# Fitting a minibinder to a bacterial heptose phosphatase

The surface this binder covers is a patchwork: a stretch of helix, a little strand and several loops, with oily side chains lying among charged ones. It belongs to bacterial D,D-heptose 1,7-bisphosphate phosphatase. All structures here are computer predictions, and all outcomes are calculated from their interfaces rather than measured.

Target sequence: MPTCYLDRDGVINHNLPYVGTLDRFFWHSEIIEILKFLKRFDYRFILVTNQSGIGRGYYSLEQFYQINNVIKERFRLNDLSIEIRFCPHTPSCNCSCRKPKTGMIDNDLRTKEDIFIGDQPKDMICAFSEDVMHRWLINEENYKLSTRWAKNHRELLLEIKNWYQNDIKKTK

Starting binder: DISDFADEINYQIPQLSHASPQNLDEVRRLLAEIRTSSRRGASGSEIRALRKRLKRLIIKILEE

Folding the sequences together gives this model.
Amino acid sequence: MPTCYLDRDGVINHNLPYVGTLDRFFWHSEIIEILKFLKRFDYRFILVTNQSGIGRGYYSLEQFYQINNVIKERFRLNDLSIEIRFCPHTPSCNCSCRKPKTGMIDNDLRTKEDIFIGDQPKDMICAFSEDVMHRWLINEENYKLSTRWAKNHRELLLEIKNWYQNDIKKTK
Amino acid sequence: DISDFADEINYQIPQLSHASPQNLDEVRRLLAEIRTSSRRGASGSEIRALRKRLKRLIIKILEE
């Protein structure tokens, strides 16, 4: 079963500094359509997020878990499920889990269909380091280690629909 | 498996055009060593160490 890894900030929700409370959490609604499309191909979904706001004391684990419950409920209502993994550390903690370090994903079994969707170079570096072969970047600018780049979620959705249609035709 | 890894690395090589000749030669040398070691049946840990060294070098070059 292939895995689709996702960043939270900039992928699930709009990228604002330290999104630790629901009043600062604004969906990128198109992510749900992207994941429903990928669900047709038996992807499991894992959220992989750096949350240094916890280690800095800007918001609590409980506040972070309240956001997680909202995410999980919206996924459930769309016949999706998601596992959430996070790094609460500041950079000075020198932990092994904060992206671009690989500690949140390095114990998973790898398939060549695995995907990592992120919005920053550190997501692409983390994915490349762990042999995630499909590294999808949502950003105004591309990054060298991406395998697919789109400026926004809608553009990504259109590209993956086209990619899967063409791949099916070529392999059939 | 090693074929998929090699294809990924070969895709990256054109993006390394700014690297020194020495670094480009080391990238190609490490890839060749991985292929040769795999054909000889080298241990998984030996091949994994070589793959990690190659990926770290590529990341270093890309961030220059």
């Amino acid at each position: 079963m292939p895995t689709c890894y996702l960043d939270r900030d900039g992928v699930i929700n709009h990228n604002l500094p330290y999104v630790g409370t629901l009043d600062r959490f604004f969906w990128h609604s198109e992510i749900i359509e992207i994941l429903k499309f990928l669900k047709r191909f038996d992807y499991r979904f894992i959220l992989v997020t750096n949350q240094s706001g916890i280690g800095r004391g800007y918001y609590s684990l409980e506040q972070f878990y309240q956001i997680n419950n909202v995410i999980k409920e919206r996924f459930r209502l769309n016949d999706l499920s998601i596992e959430i993994r996070f790094c609460p550390h500041t950079p000075s903690c020198n932990c092994s889990c904060r992206k671009p370090k690989t500690g949140m994903i390095d114990n998973d079994l790898r398939t060549k269909e695995d995907i990592f969707i992120g919005d920053q170079p550190k997501d692409m570096i983390c994915a490349f380091s762990e042999d995630v072969m499909h590294r999808w970047l949502i950003n105004e600018e591309n990054y060298k280690l991406s395998t697919r780049w789109a400026k926004n979620h809608r553009e990504l959705l259109l590209e993956i629909k086209n990619w899967y249609q063409n791949d099916i035709k070529k392999t059939k | 498996d090693i074929s998929d890894f090699a294809d990924e690395i070969n895709y990256q090589i054109p993006q390394l055009s700014h690297a020194s000749p020495q670094n480009l030669d080391e990238v190609r040398r490490l890839l060749a060593e991985i292929r040769t070691s795999s054909r000889r049946g080298a241990s998984g840990s030996e091949i994994r160490a070589l793959r990690k060294r190659l990926k770290r070098l590529i990341i270093k070059i890309l961030e220059e």

The binder has 64 residues, so any residue numbered 100 or above is the target's, and every lower number here is the binder's. At the start, the binder's helix 3 lays I58 and I59 against target F128, rests L62 on K144 and L145, and forms salt bridges from R51 and K55 to D131. On helix 1, E8 pairs with R135 and Q15 hydrogen-bonds to the K144 backbone.

Each variant is made from the best design so far, the incumbent, and compared with it.

## Around target F128 and R135

Q: What happens with I to W at position 58 plus E to I at position 63?

A: Predicted affinity falls. In the incumbent, I58 lies against F128 while E63 only grazes I125. The variant cannot be placed reliably, so its contacts are unknown. Tryptophan may be too bulky, but either swap could be responsible.

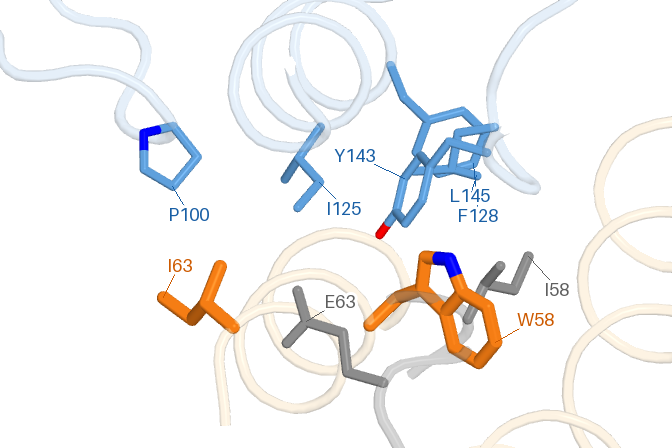
I to W at position 58 and E to I at position 63 near I125 and F128, with old side chains gray, new ones orange and target residues blue. Throughout, dashed lines are the polar contacts of just the one model drawn; the text counts only contacts that most of the models share.

Q: How does E to R at position 8 fare?

A: The swap is computed to be unfavorable. E8 touches F128 and pairs with R135, so arginine plausibly turns attraction into repulsion, though the variant's pose is too uncertain to confirm it.

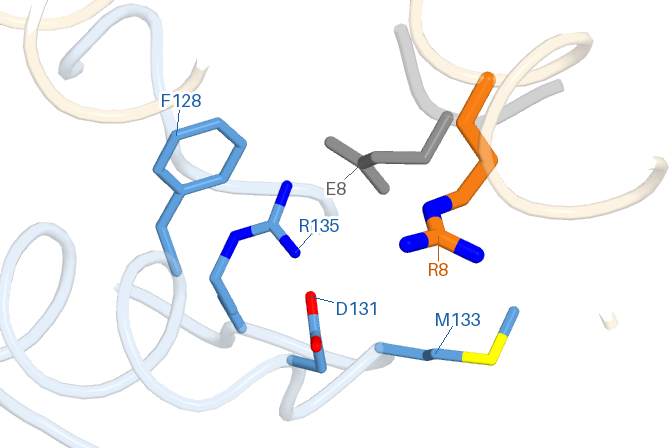
E to R at position 8, with target F128, D131, M133 and R135.

## Helix 3 and the target's K144 loop

Q: What does L to V at position 62 do?

A: The modelled interaction gets stronger, and this variant becomes the incumbent. Valine keeps leucine's contacts with K144 and L145 and adds Y143, perhaps because a shorter side chain lets the helix settle closer. Nearby, H18 hydrogen-bonds to K144 as Q15 lets go, K55 moves its hydrogen bond from the backbone of F128 to that of S129, and E63 settles against I125.

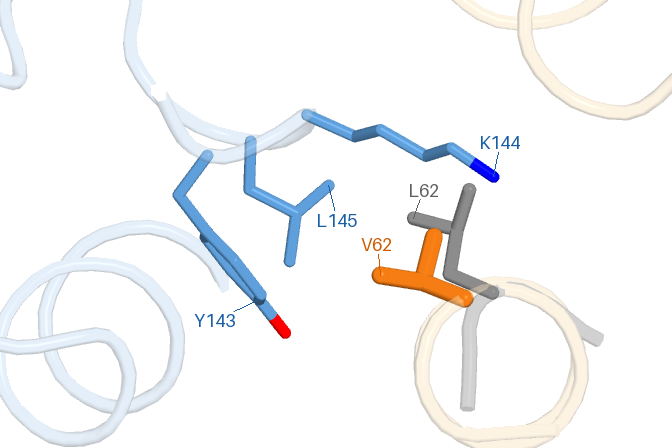
L to V at position 62, with target Y143, K144 and L145.

## Helix 1 and the loop after it

Q: What about E to D at position 8 together with Y to R at position 11?

A: Predicted affinity rises sharply, and both swaps carry forward. The shorter D8 keeps the salt bridge to R135 and touches M133, while I9 comes against F128 and E63 loses a hydrogen bond to Y143. Position 11 has no steady contact before or after. The contacts point toward position 8, but this variant cannot divide the credit.

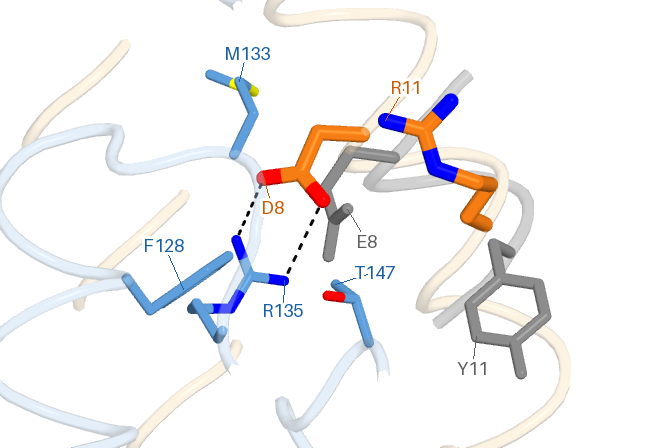
E to D at position 8 and Y to R at position 11, with target F128, M133, R135 and T147.

Q: What comes of S to T at position 17?

A: Predicted affinity holds about level, so S17 stays. Neither side chain at this loop position keeps in touch with the target.

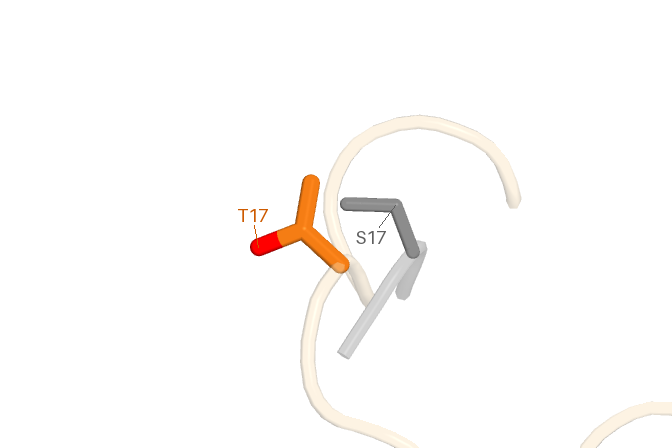
S to T at position 17, with no target residue close enough to draw.

Q: How does Q to F at position 12 fare?

A: The modelled interaction gets weaker. Q12 rests on L145, and phenylalanine reaches K144 as well, while E63 trades its I125 contact for a hydrogen bond to Y143. The rigid ring may fit awkwardly despite its wider reach.

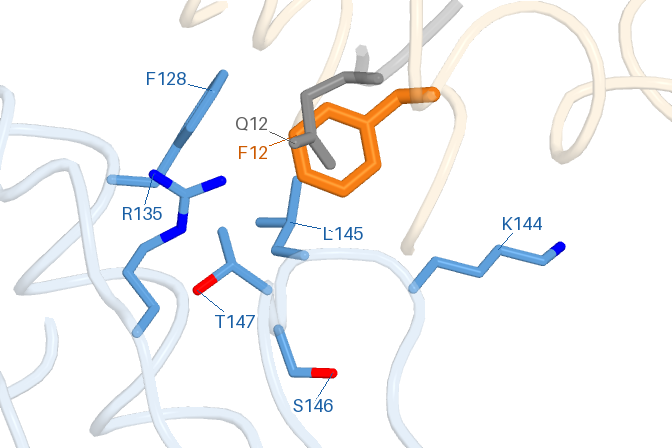
Q to F at position 12, with target F128, R135 and K144 through T147.

## Helix 3 at target D131

Q: What happens with R to K at position 51?

A: This swap is computed to be favorable and joins the incumbent. Both side chains form a salt bridge with D131, and Q15 regains its hydrogen bond to the K144 backbone. Lysine's more compact charged group may let the binder sit better.

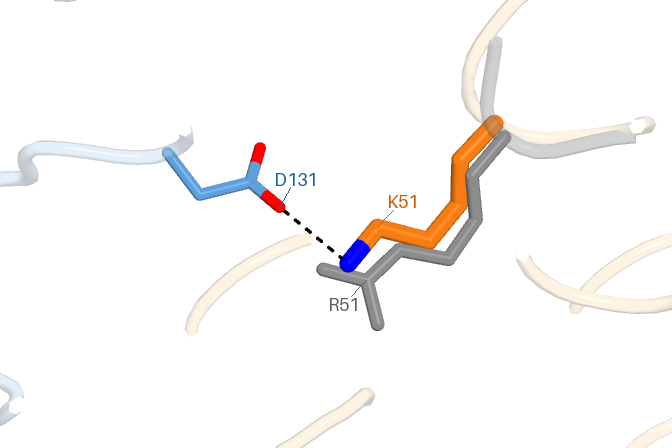
R to K at position 51, with target D131.

## Helix 1 facing target F128 and M133

Q: With K51 in place, what does Q to F at position 12 do?

A: Predicted affinity falls again. The ring now adds F128 to glutamine's L145 contact. Meanwhile Q15 loses its backbone hydrogen bond, and R11 touches T147 and approaches the likewise positive R135. Accommodating the ring may disturb its neighbors.

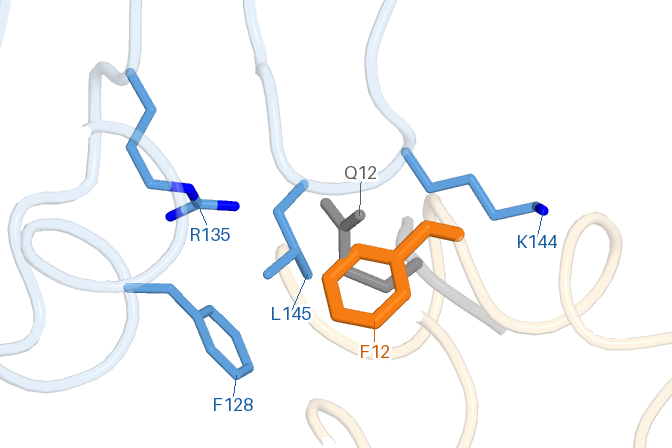
Q to F at position 12, with target F128, R135, K144 and L145.

Q: What about I to F at position 9?

A: The modelled interaction gets much weaker. I9 presses against F128, whereas phenylalanine finds no lasting contact, and the K51 salt bridge to D131 also disappears. A loss on the other helix suggests that the ring shifts the binder's seating.

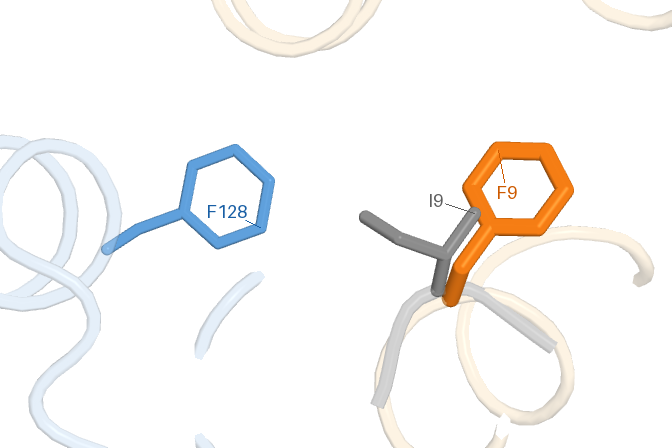
I to F at position 9, with target F128.

Q: What comes of D to S at position 8?

A: There is little change in predicted affinity, and D8 stays. Serine still touches M133 but gives up the R135 salt bridge, and Q15 and H18 lose their hydrogen bonds to K144. New contacts may compensate: Q12 hydrogen-bonds to R135 and the K144 backbone, and F5 meets D131.

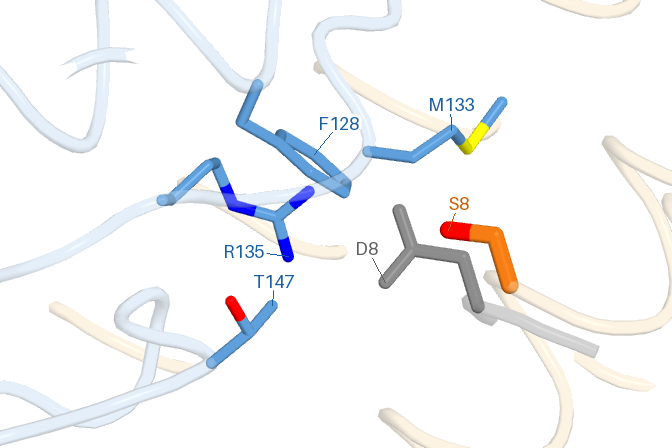
D to S at position 8, with target F128, M133, R135 and T147.

## Helix 3's hydrophobic face

Q: How does I to L at position 58 fare alongside I to V at position 59?

A: The pair is computed to be strongly unfavorable. Both isoleucines cover F128, with I59 also on I125, and the variant has no dependable pose. Exact shape seems to matter beyond oiliness, although neither swap is tested alone.

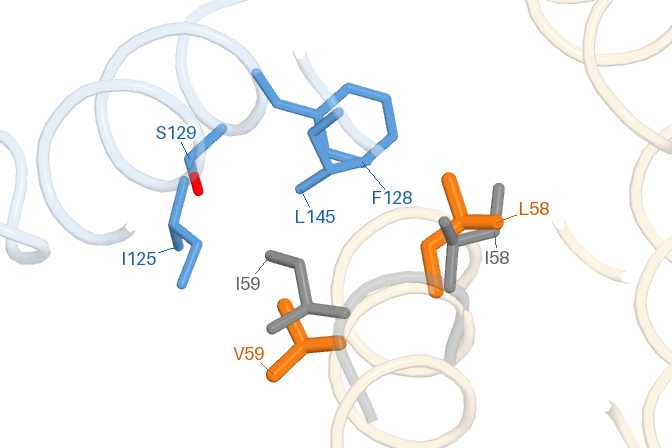
I to L at position 58 and I to V at position 59, laid onto the earlier design's pose, with target I125, F128, S129 and L145.

Q: What happens with D to Q at position 4 plus V to F at position 62?

A: Predicted affinity falls steeply. On helix 1, glutamine keeps aspartate's K112 contact, adds a hydrogen bond to that residue's backbone and touches M133. F62 keeps K144 and L145 but loses Y143, and H18's hydrogen bond to K144 goes too. Bulk at 62 is a likely culprit, given the earlier preference for valine over leucine, but it is not isolated here.

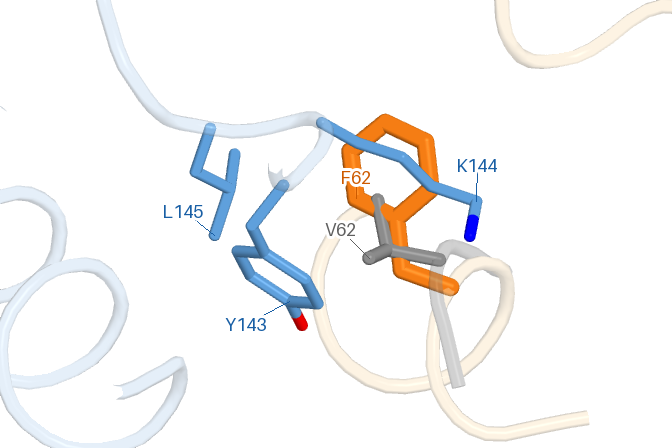
V to F at position 62, with target Y143, K144 and L145.

## Helix 1 beside target R135

Q: What does Q to D at position 12 do?

A: It makes the modelled interaction far weaker. Aspartate gains a salt bridge to R135 but loses glutamine's packing against L145. The new pairing may not repay the cost of pulling a charge out of water into partly oily surroundings.

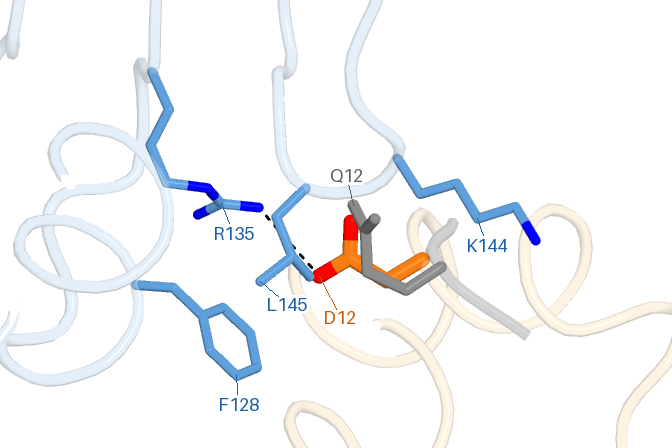
Q to D at position 12, with target F128, R135, K144 and L145.

Q: What about D to E at position 8?

A: Restoring glutamate is computed to be unfavorable. The R135 salt bridge survives, but the M133 contact and Q15's backbone hydrogen bond do not. This supports a role for D8 in the earlier paired gain. Since serine does about as well as aspartate, shortness appears to matter more than negative charge.

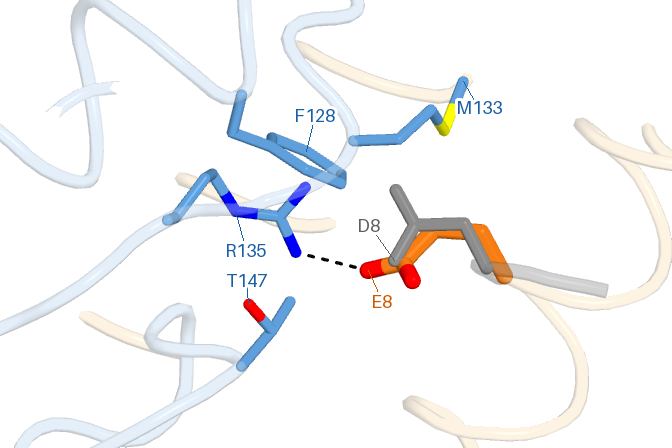
D to E at position 8, with target F128, M133, R135 and T147.

## Along both contact helices

Q: How does K to R at position 60 fare?

A: The modelled interaction is essentially unchanged, so K60 remains. The swap preserves the charge at a helix 3 position where neither residue steadily engages the target.

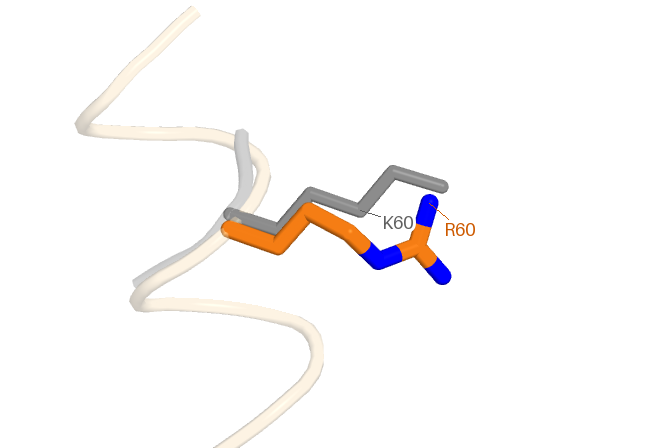
K to R at position 60, with no target residue close enough to draw.

Q: What comes of Q to I at position 12?

A: Predicted affinity rises, giving a new incumbent. Isoleucine keeps L145 and adds F128. R11 hydrogen-bonds to the S146 backbone while nearing the positive R135, and Q15 and H18 lose their hydrogen bonds to K144. Phenylalanine can also touch F128 and L145, so isoleucine's advantage probably lies in its compact, branched shape.

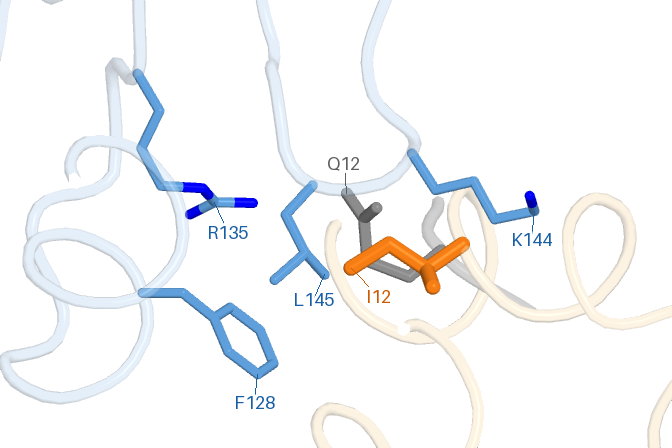
Q to I at position 12, with target F128, R135, K144 and L145.

Q: What happens with R to H at position 11 plus L to Y at position 16?

A: The modelled interaction gets much weaker. Histidine avoids arginine's like-charge encounter with R135, but loses the S146 hydrogen bond and holds no steady contact. In the binder's loop, Y16 leans on K144, which leucine only brushed, while on helix 3 E63 leaves I125. The lost contacts may outweigh the gain, though the swaps cannot be judged separately.

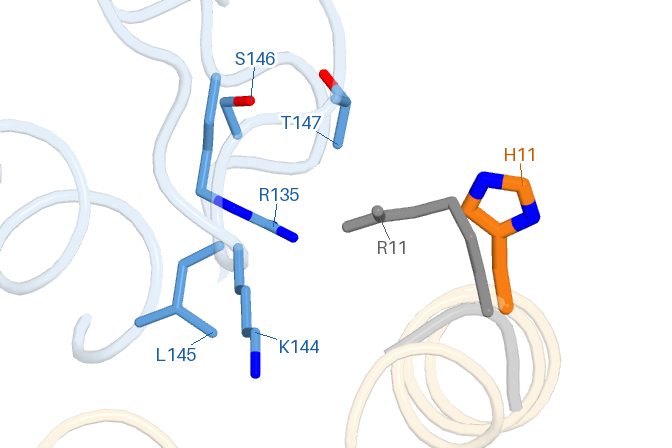
R to H at position 11, with target R135 and K144 through T147.

Q: What does Q to L at position 15 do?

A: Predicted affinity barely moves, and Q15 is kept. Both residues lie against K144. Glutamine's backbone hydrogen bond is already absent in this incumbent, which may be why leucine can stand in.

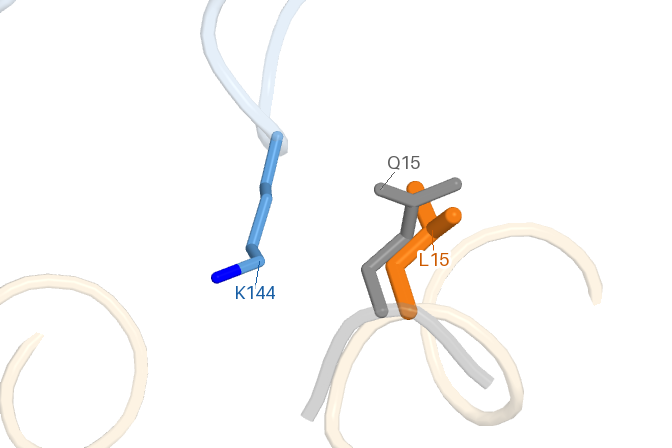
Q to L at position 15, with target K144.

Q: What about I to L at position 61?

A: The swap is computed to be roughly neutral and is not adopted. Neither side chain at this helix 3 position makes a lasting target contact.

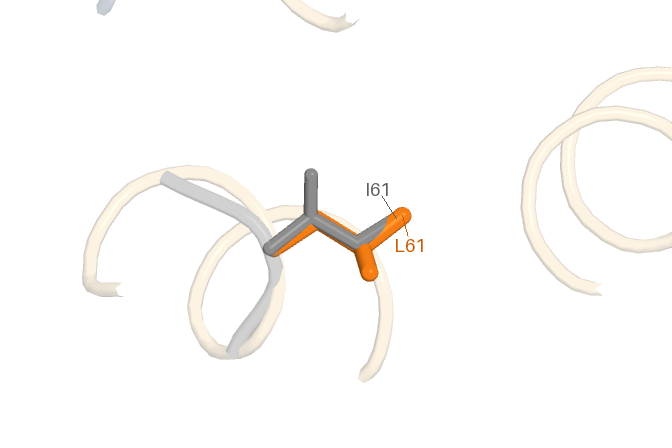
I to L at position 61, with no target residue close enough to draw.

## The whole interface

The best design carries E to D at position 8, Y to R at position 11, Q to I at position 12, R to K at position 51 and L to V at position 62. Its modelled interaction is far stronger than the starting binder's, and its interface is predicted with confidence.

Final binder: DISDFADDINRIIPQLSHASPQNLDEVRRLLAEIRTSSRRGASGSEIRALKKRLKRLIIKIVEE

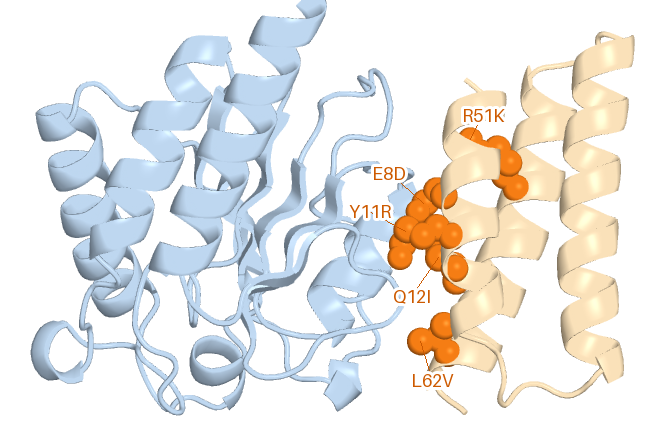
The final complex, with the target pale blue, the binder pale orange and side chains that differ from the start as orange spheres.

The predictions favor a binder that surrounds target F128 with branched hydrophobic side chains: isoleucines at 9, 12, 58 and 59, with I12 extending to L145 and I59 to I125. A small valine at 62 suits the loop from Y143 to L145.

Around that center, they favor lysines at 51 and 55 facing D131, and a short residue at 8, either aspartate paired with R135 or serine. R11 reaches the S146 backbone, though its separate contribution is untested, and position 15 accepts glutamine or leucine against K144. Conservative swaps at 17, 60 and 61 make little computed difference.

The predictions argue against phenylalanine at 9 or 12, aspartate at 12, and long charged residues at 8. On the less certain evidence of paired swaps, they also discourage a bulky ring at 62, replacing R11, and reshaping the isoleucines at 58 and 59.